The target was an HTH gntR-type domain-containing protein from an unclassified Shewanella, possibly a single domain of it.

Target sequence: MNLDEKLALTGFKNLAHLADVIEAPKLNLEEYKIEHPKLFNALIDGVASQVRLNKMLNQHFQFRIVFEYLNGHYKSGQNLPSENDLALEIGSVKSVIREQLARLESLGYIDIIEHGKRNVWRSNLSFDS

Starting minibinder sequence: SMMDVMKSQAKSMIKSLVDRVKKQGPSSENDAKLELLEQLKSISDRKPQLVLFILIPIAKVVADDEAEAARRRRQ

The predicted pose of the binder on its target:
Amino acid sequence: MNLDEKLALTGFKNLAHLADVIEAPKLNLEEYKIEHPKLFNALIDGVASQVRLNKMLNQHFQFRIVFEYLNGHYKSGQNLPSENDLALEIGSVKSVIREQLARLESLGYIDIIEHGKRNVWRSNLSFDS
Amino acid sequence: SMMDVMKSQAKSMIKSLVDRVKKQGPSSENDAKLELLEQLKSISDRKPQLVLFILIPIAKVVADDEAEAARRRRQ
Repeated sequence: MNLDEKLALTGFKNLAHLADVIEAPKLNLEEYKIEHPKLFNALIDGVASQVRLNKMLNQHFQFRIVFEYLNGHYKSGQNLPSENDLALEIGSVKSVIREQLARLESLGYIDIIEHGKRNVWRSNLSFDS
Repeated sequence: SMMDVMKSQAKSMIKSLVDRVKKQGPSSENDAKLELLEQLKSISDRKPQLVLFILIPIAKVVADDEAEAARRRRQ
């Protein structure tokens, strides 16, 4: 895989984006890419590792927010508000809410009652603890 | 604090890598490594985790260069 393909697969739009991430507007990253490909590849690998970690941490943070909200507001057996309404209540967006509800369902904390354009969810959460 | 630990690790690793690169002697490649290491040093207080993640593969490049140089001296 060439360096341009690797850069695209790691989610960078261009060399200016890479320069911004490392706060290096005066570095000639095109020169690094062409004349120092091993070093340039090492730079990309490192930045990609940070991007992956940030994504994982954000997903965990979003999961915790949704879990704690539902656990504090709904009891086992209750139908949840729509995904759009939950997004508004939590201060999030529908796509993030849908993703975290799917994770909660996979772990058994909620059930999907109806699939489709508007999924219907029901809590299996307990407040006994 | 964990942030202070990462800042200290980043600065220590950069110092070590700079010394190792300088020991290999001047070259276009080594000048580029030193330039990048200096940039990473300048942001190590603000983004120590990013710097550490970048230093890991840079250290591999430096180590590989050292191993190649050692092989050539044994020939």

Every structure and effect on binding described here was computed by a structure prediction model, not measured.

## Trial 1: K33A/F53G/P57S

In the binder's second helix, Lys33 packed against target Leu39. In its third, Phe53 lay across target Gly46, Ser49, Gln50 and Leu53, and Pro57 rested on target Ala42 and Asp45.

The triple mutant was predicted to bind worse than the starting design, which remained the baseline. Ala33 kept its contact and Ser57 hydrogen-bonded to the backbone of target Gly46, but Gly53 left its patch nearly bare. Lost packing was a plausible cause, though no single mutation could be blamed.

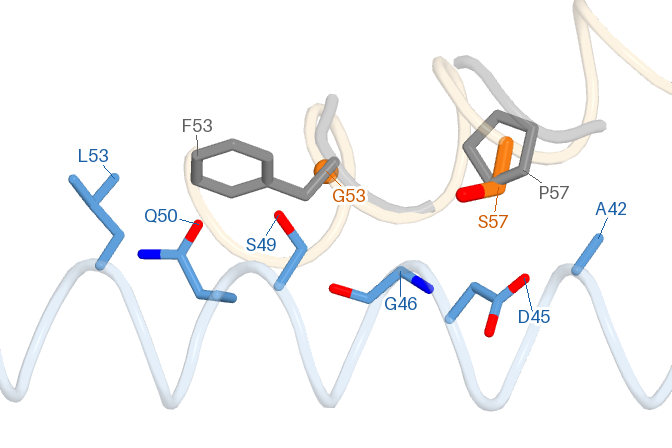
F53G and P57S, with old side chains in gray, new ones in orange, and target residues including Ala42, Gly46 and Gln50 in blue. Dashes in these pictures mark polar contacts in a single prediction; the text follows the consensus of the predictions, so the two can differ.

## Trial 2: M13R

Met13, in the binder's first helix, had no steady contact with the target.

The mutant was superior by the score, and M13R entered the baseline. Arg13 made no lasting contact either, and a few interactions of the third helix with target Gly46 and Gln50 disappeared. The contacts did not explain the gain.

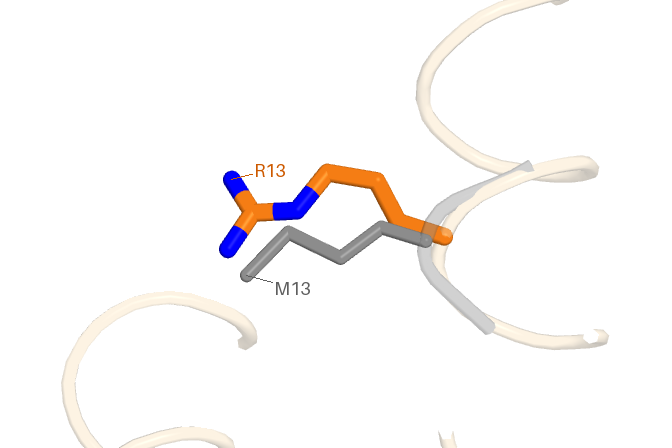
M13R, with no target residue near enough to be drawn.

## Trial 3: R46Y/Q49H/L50V

Binder Arg46, ending the second helix, formed a salt bridge with target Glu23. In the third helix, Gln49 hydrogen-bonded to target Gln50, while Leu50 packed against target Val21, Val47 and Gln50.

Predicted binding was worse, so the baseline stood. Tyr46 and His49 only grazed their partners, and the shorter Val50 reached just target Gln50. The missing charge pair, hydrogen bond and hydrophobic packing could each have contributed.

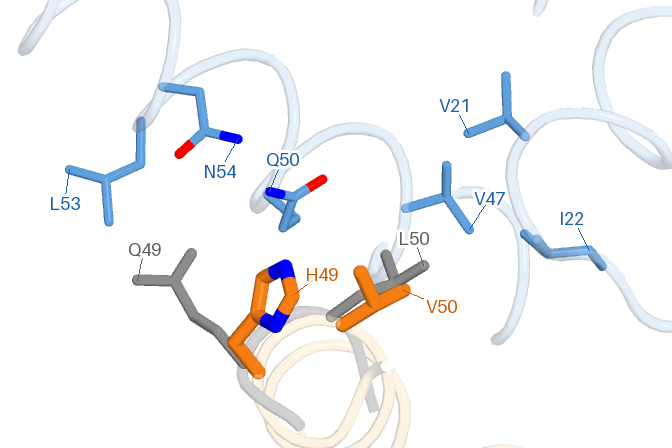
L50V and Q49H near target Val21, Val47 and Gln50.

## Trial 4: E29Q/E35V/I43D

These mutations lay along the binder's second helix. Glu29 hydrogen-bonded to target His36, Glu35 packed on target Leu27 and Tyr32 and hydrogen-bonded to the latter, and Ile43 leaned on target Ile22 and Glu23.

This variant was inferior by the score and was dropped. Gln29 preserved the bond to target His36, but Val35 and Asp43 hardly reached the target. Asp43 was a reasonable suspect, since it put a negative charge near target Glu23 in place of a hydrophobic contact.

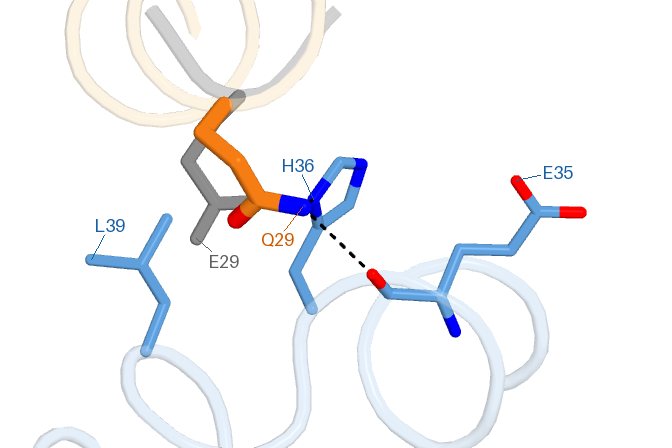
E29Q beside target Glu35, His36 and Leu39.

## Trial 5: I58V

Ile58, in the binder's third helix, only brushed target Leu39 and Ala42.

The score was essentially unchanged, and the baseline kept Ile58. Val58 packed on target Leu39, but this contact appeared too peripheral to matter.

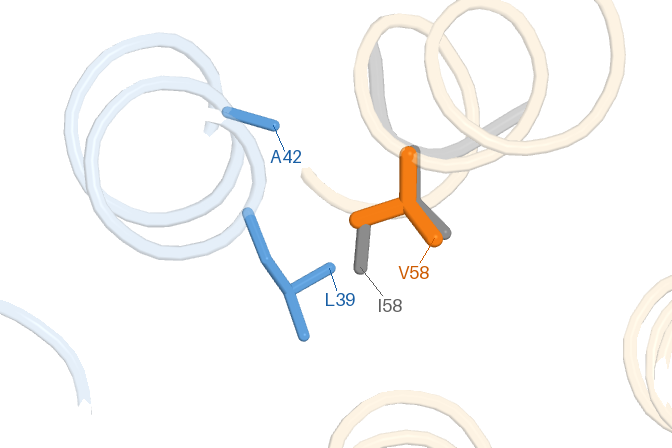
I58V next to target Leu39 and Ala42.

## Trial 6: Q39H

From the second helix, binder Gln39 hydrogen-bonded to the backbone of target Ile22 and Glu23 and packed against target Ala24 and Leu27.

The mutant was predicted to bind about as well and was not adopted. His39 reproduced all these contacts. Its ring nitrogens can form hydrogen bonds much as an amide does, which probably made the exchange neutral.

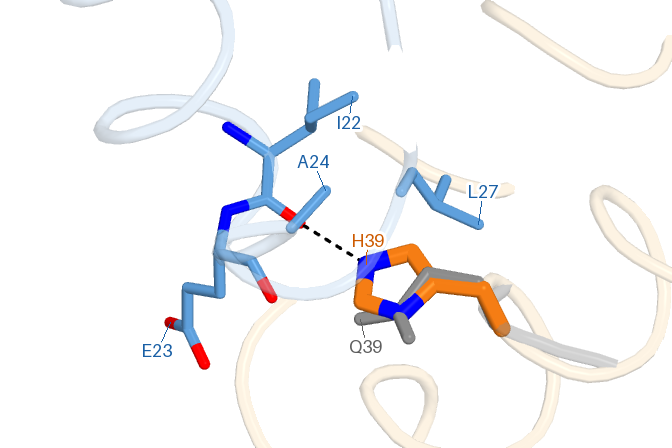
Q39H with target Ile22, Glu23, Ala24 and Leu27.

## Trial 7: A32G/E35D/K47E

Binder Ala32 nestled against target Tyr32 and His36 in the second helix, where Glu35 engaged target Leu27 and Tyr32. Lys47, in the following loop, hydrogen-bonded to the backbone of target Val21 and formed a salt bridge with target Glu23.

The combination was far inferior by the score and was discarded. Gly32 retained only a backbone hydrogen bond to target Tyr32, while Asp35 and Glu47 had no stable contacts. Charge reversal near target Glu23 probably hurt, and glycine may also have loosened the helix.

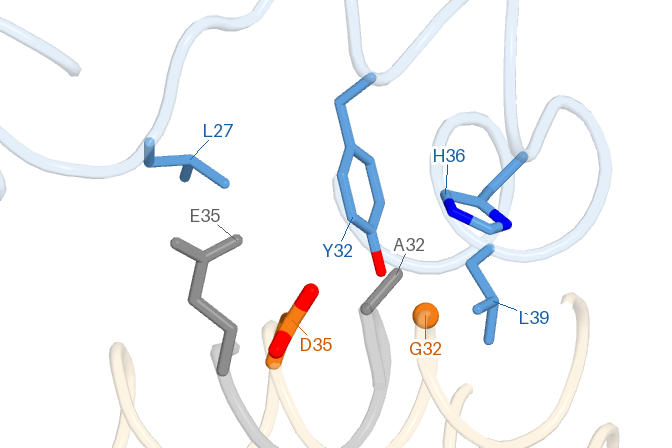
A32G and E35D facing target Leu27, Tyr32 and His36.

## Trial 8: K33A/Q39H/K41F

In the binder's second helix, Lys33 touched target Leu39, Gln39 bonded to the backbone of target Ile22 and Glu23, and Lys41 had no regular partner.

Predicted binding stayed level, as did the baseline. Ala33 and His39 maintained the old contacts, and Phe41 found none. This suggested that K33A had not driven the loss in trial 1.

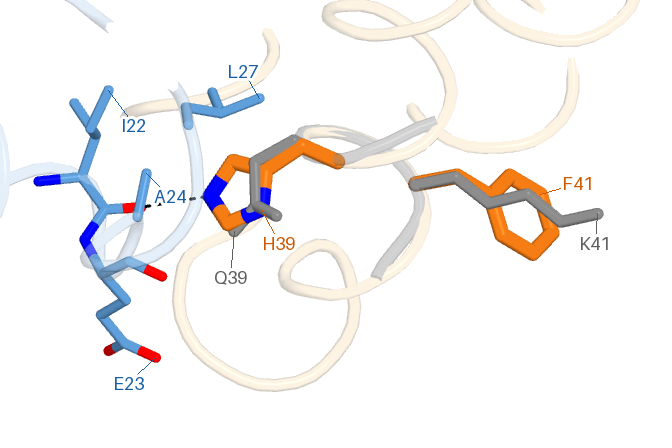
Q39H and K41F, shown with target Ile22, Glu23, Ala24 and Leu27.

## Trial 9: E35A

Here binder Glu35, which packed on target Leu27 and hydrogen-bonded to target Tyr32, was changed alone.

The mutant was comparable by the score and was not kept. Ala35 scarcely touched either residue, so those interactions seemed dispensable. The losses in trials 4 and 7 therefore more likely came from the accompanying mutations.

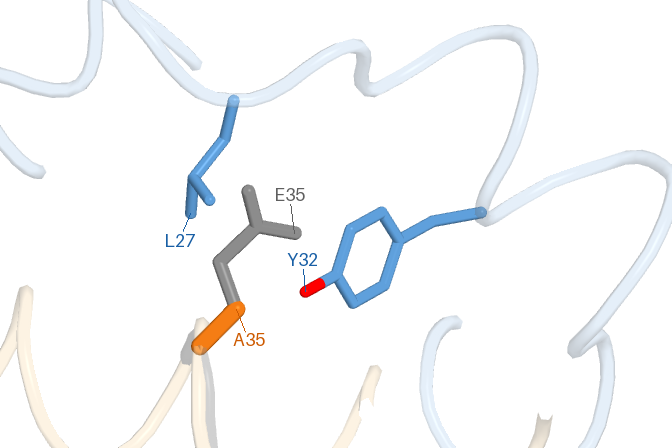
E35A opposite target Leu27 and Tyr32.

## Trial 10: I58M

Binder Ile58, in marginal contact with target Leu39 and Ala42, became a longer, more flexible methionine.

No real change in binding was predicted, and Ile58 stayed. Met58 packed on target Leu39 as valine had, suggesting that the size of this hydrophobic side chain mattered little.

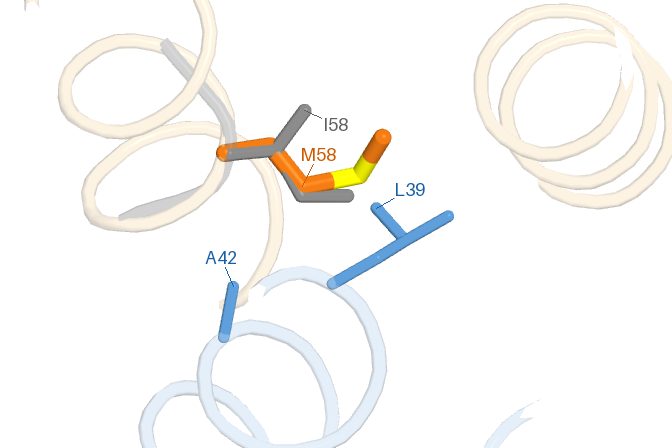
I58M alongside target Leu39 and Ala42.

## Trial 11: I43V/K47N/I58H

Binder Ile43 packed on target Ile22 and Glu23, loop residue Lys47 held target Val21 and Glu23, and Ile58 skimmed target Leu39 and Ala42.

The variant was predicted to bind worse and was set aside. Val43 lost target Ile22, Asn47 made neither of lysine's polar bonds, and His58 remained marginal. Binder Gln39 also lost its bond to the backbone of target Ile22, so a weaker hold on this stretch was the likely cause.

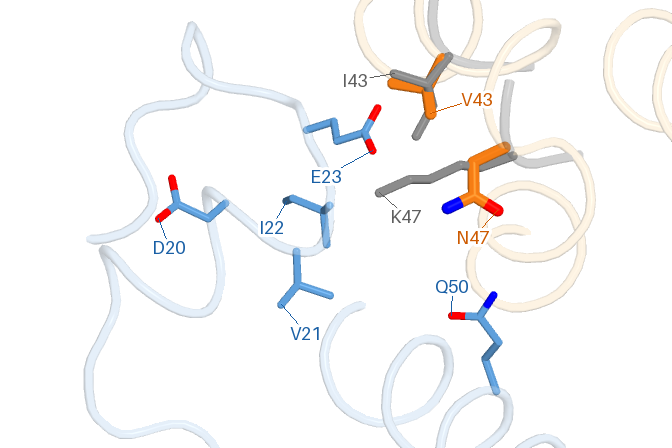
K47N and I43V near target Val21, Ile22 and Glu23.

## Trial 12: K33A/Q39H/F53N

The binder's Lys33 contacted target Leu39, its Gln39 bonded to the backbone of target Ile22 and Glu23, and its Phe53 covered target Ser49, Gln50 and Leu53.

By the score this was a tie, leaving the baseline in place. Ala33 and His39 again preserved their positions' contacts. Asn53 gave up target Leu53 but hydrogen-bonded to target Gln50 and Tyr109. On this partly polar patch, hydrogen bonds apparently could substitute for aromatic packing.

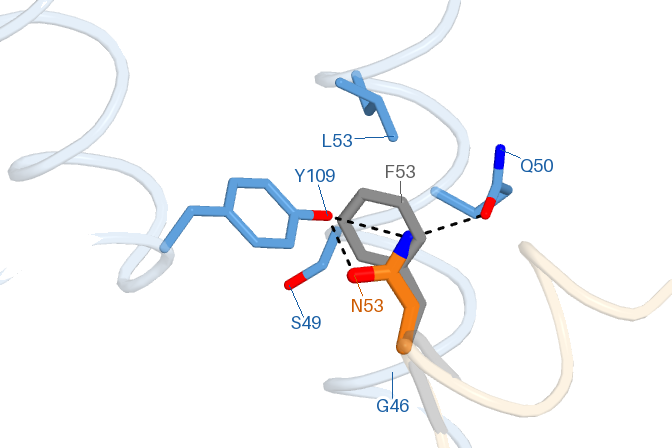
F53N among target Ser49, Gln50, Leu53 and Tyr109.

## Trial 13: E29I/R46E/P57V

Binder Glu29 hydrogen-bonded to target His36, Arg46 paired with target Glu23, and Pro57 sat on target Ala42 and Asp45.

Much worse binding was predicted, and all three mutations were rejected. The model could not place the binder reliably, so no new contacts could be read. Repulsion between binder Glu46 and target Glu23 was one possibility, and a poor fit of the branched Val57 another.

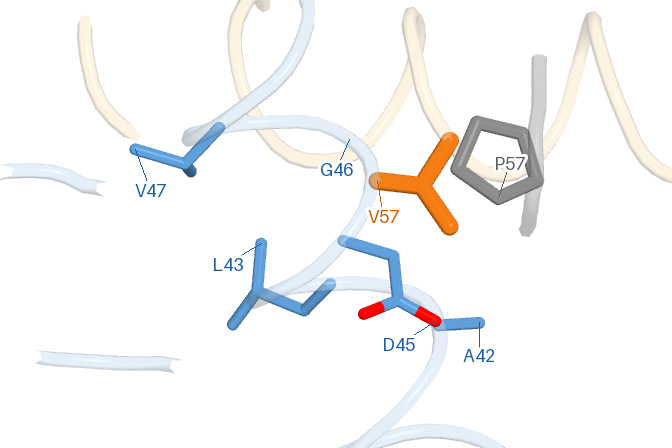
P57V with target Ala42, Asp45 and Gly46.

## Trial 14: I54R

Ile54, in the binder's third helix, packed against target Leu43, Gly46 and Val47.

This single mutant was far inferior by the score, and Ile54 was retained. The binder shifted as Arg54 bonded to target Gln50 and the backbone of target Val21 and Ile22, while binder Gln39 lost its hydrogen bonds to the target backbone. The nonpolar site evidently could not house a long, charged side chain, and the new bonds did not compensate.

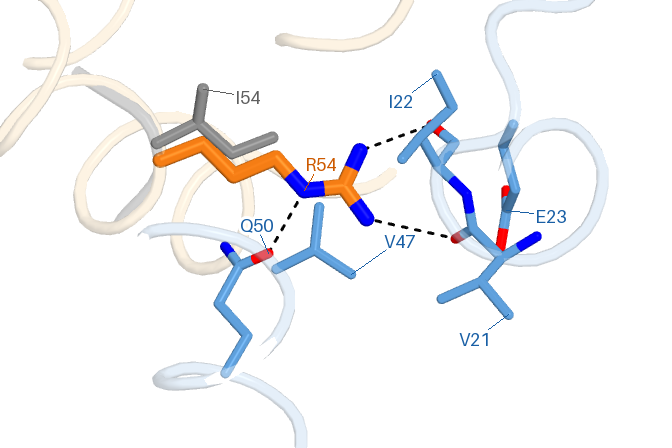
I54R near target Val21, Ile22, Val47 and Gln50.

## Trial 15: K47D

Binder Lys47, which bonded to the backbone of target Val21 and paired with target Glu23, was now mutated by itself.

The mutant was predicted to bind worse, so the lysine stayed. Asp47 merely grazed target Gln50, and binder Gln39 again lost its bonds to the target backbone. Together with the glutamate and asparagine variants, this pointed to a need for a long, positive side chain.

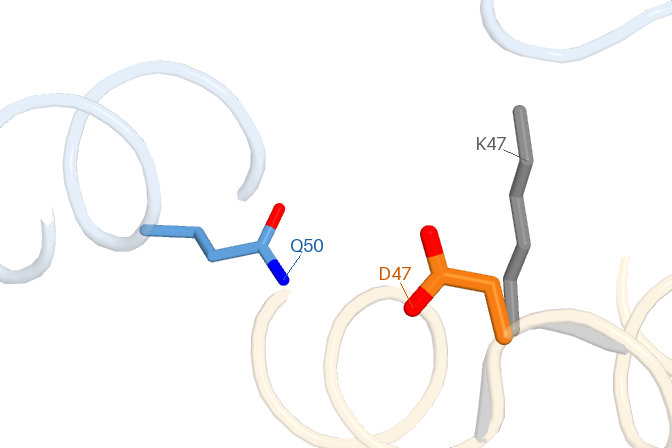
K47D beside target Gln50.

## Trial 16: F53L

Binder Phe53 lay against target Ser49, Gln50 and Leu53.

The score hardly moved, and the baseline was unchanged. Leu53 in the binder still packed on target Ser49 and Gln50. As with asparagine, covering those two residues seemed sufficient without an aromatic ring.

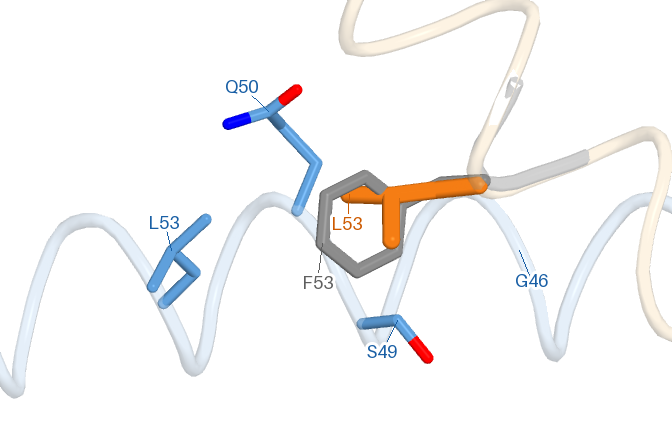
F53L against target Ser49, Gln50 and Leu53.

## Trial 17: F53N/I56R/D65N

All three mutations fell in the binder's third helix. Phe53 packed on target Ser49, Gln50 and Leu53, Ile56 had no persistent contact, and Asp65 formed a salt bridge with target Lys38.

The variant was predicted to bind better and became the baseline, with M13R retained. Asn53 hydrogen-bonded to target Gln50 and Tyr109, and Arg56 reached the backbone of target Gly108 and packed on target Phe127. Asn65 lost the salt bridge. Extending the interface onto these target loops probably helped. Since F53N had been part of a neutral set in trial 12, Arg56 was an attractive explanation, but it was never tested alone.

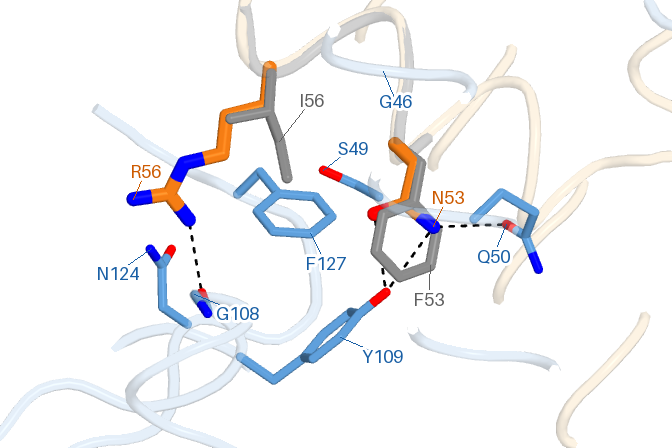
F53N and I56R with target Gln50, Gly108, Tyr109 and Phe127.

## Trial 18: L52W/P57F/V61W

Along the binder's third helix, Leu52 brushed target Ser126, Pro57 packed on target Ala42 and Asp45, and Val61 lightly touched target Lys38 and Ala42.

The result was about equal by the score, and none of the mutations was carried forward. Trp52 packed against target Phe67, Tyr109, Leu125 and Phe127, Phe57 extended to target Gly46 and Ser49, and Trp61 met target Lys38 and Leu39. Binder Glu29, however, let go of target His36, so gains along one helix may have been offset along the other.

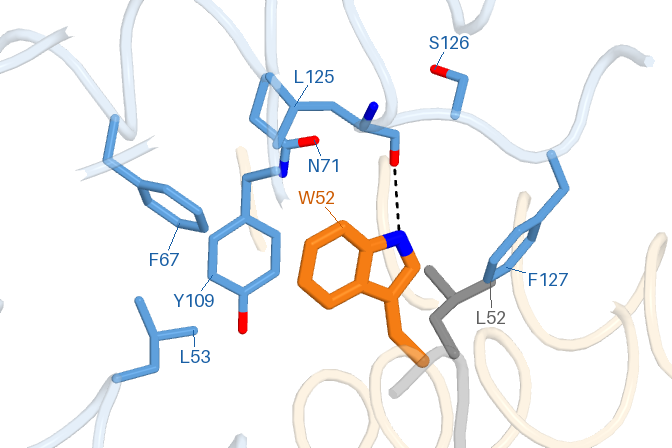
L52W among target Phe67, Tyr109, Leu125 and Phe127.

## Trial 19: K47E/N53F/P57V

Binder Lys47 held target Val21 and Glu23, Asn53 hydrogen-bonded to target Gln50 and Tyr109, and Pro57 rested on target Ala42 and Asp45.

Predicted binding was far worse, and the baseline stood. No dependable binding pose emerged. Phe53 had been accommodated in earlier baselines, so suspicion fell on K47E and P57V, each of which had already appeared in a much poorer variant.

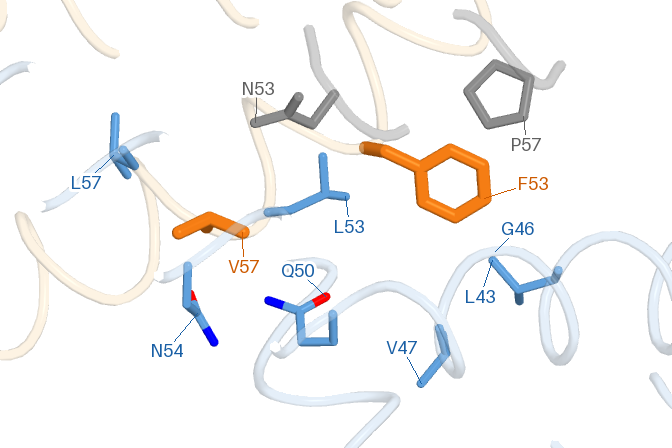
N53F and P57V with target Gly46, Val47, Gln50 and Leu53.

## What the target wanted

The best design, from trial 17, carried M13R/F53N/I56R/D65N. It was far superior to the starting design by the score, and its interface was predicted with confidence.

Final sequence: SMMDVMKSQAKSRIKSLVDRVKKQGPSSENDAKLELLEQLKSISDRKPQLVLNILRPIAKVVADNEAEAARRRRQ

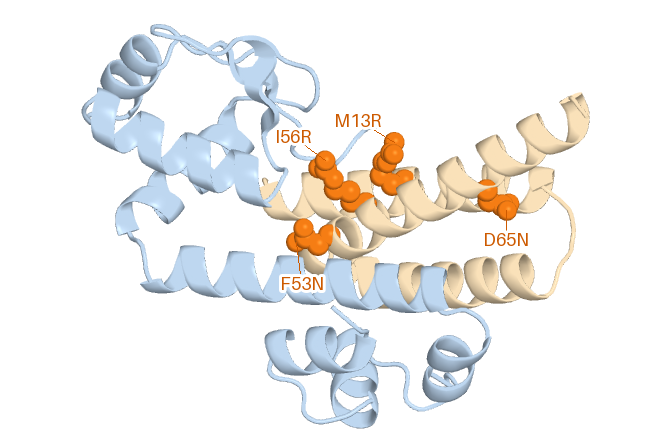
The final complex, with the target in pale blue, the binder in pale orange, and side chains that differ from the start as orange spheres.

The predictions favored a hydrophobic center with polar anchors around it. Binder Ile54 on target Leu43, Gly46 and Val47, and Lys47 at target Val21 and Glu23, had the clearest support, from single mutations. Combined mutations also argued for keeping binder Ile43 and Leu50 hydrophobic, Arg46 positive, and Ala32 against target Tyr32 and His36. At binder position 39, either glutamine or histidine could bond to the target backbone.

Binder position 53 accepted phenylalanine, leucine or asparagine, and the best design paired Asn53 with Arg56 to reach target Gly108, Tyr109 and Phe127. Arg13 was favored for no visible reason, while binder positions 33, 35, 41 and 58 appeared tolerant.

The changes to avoid were arginine at binder position 54 and acidic residues facing target Glu23, with weaker evidence against glycine at binder position 32 or 53 and valine at 57. Additional contacts, including those of large aromatic side chains, did not by themselves improve predicted binding.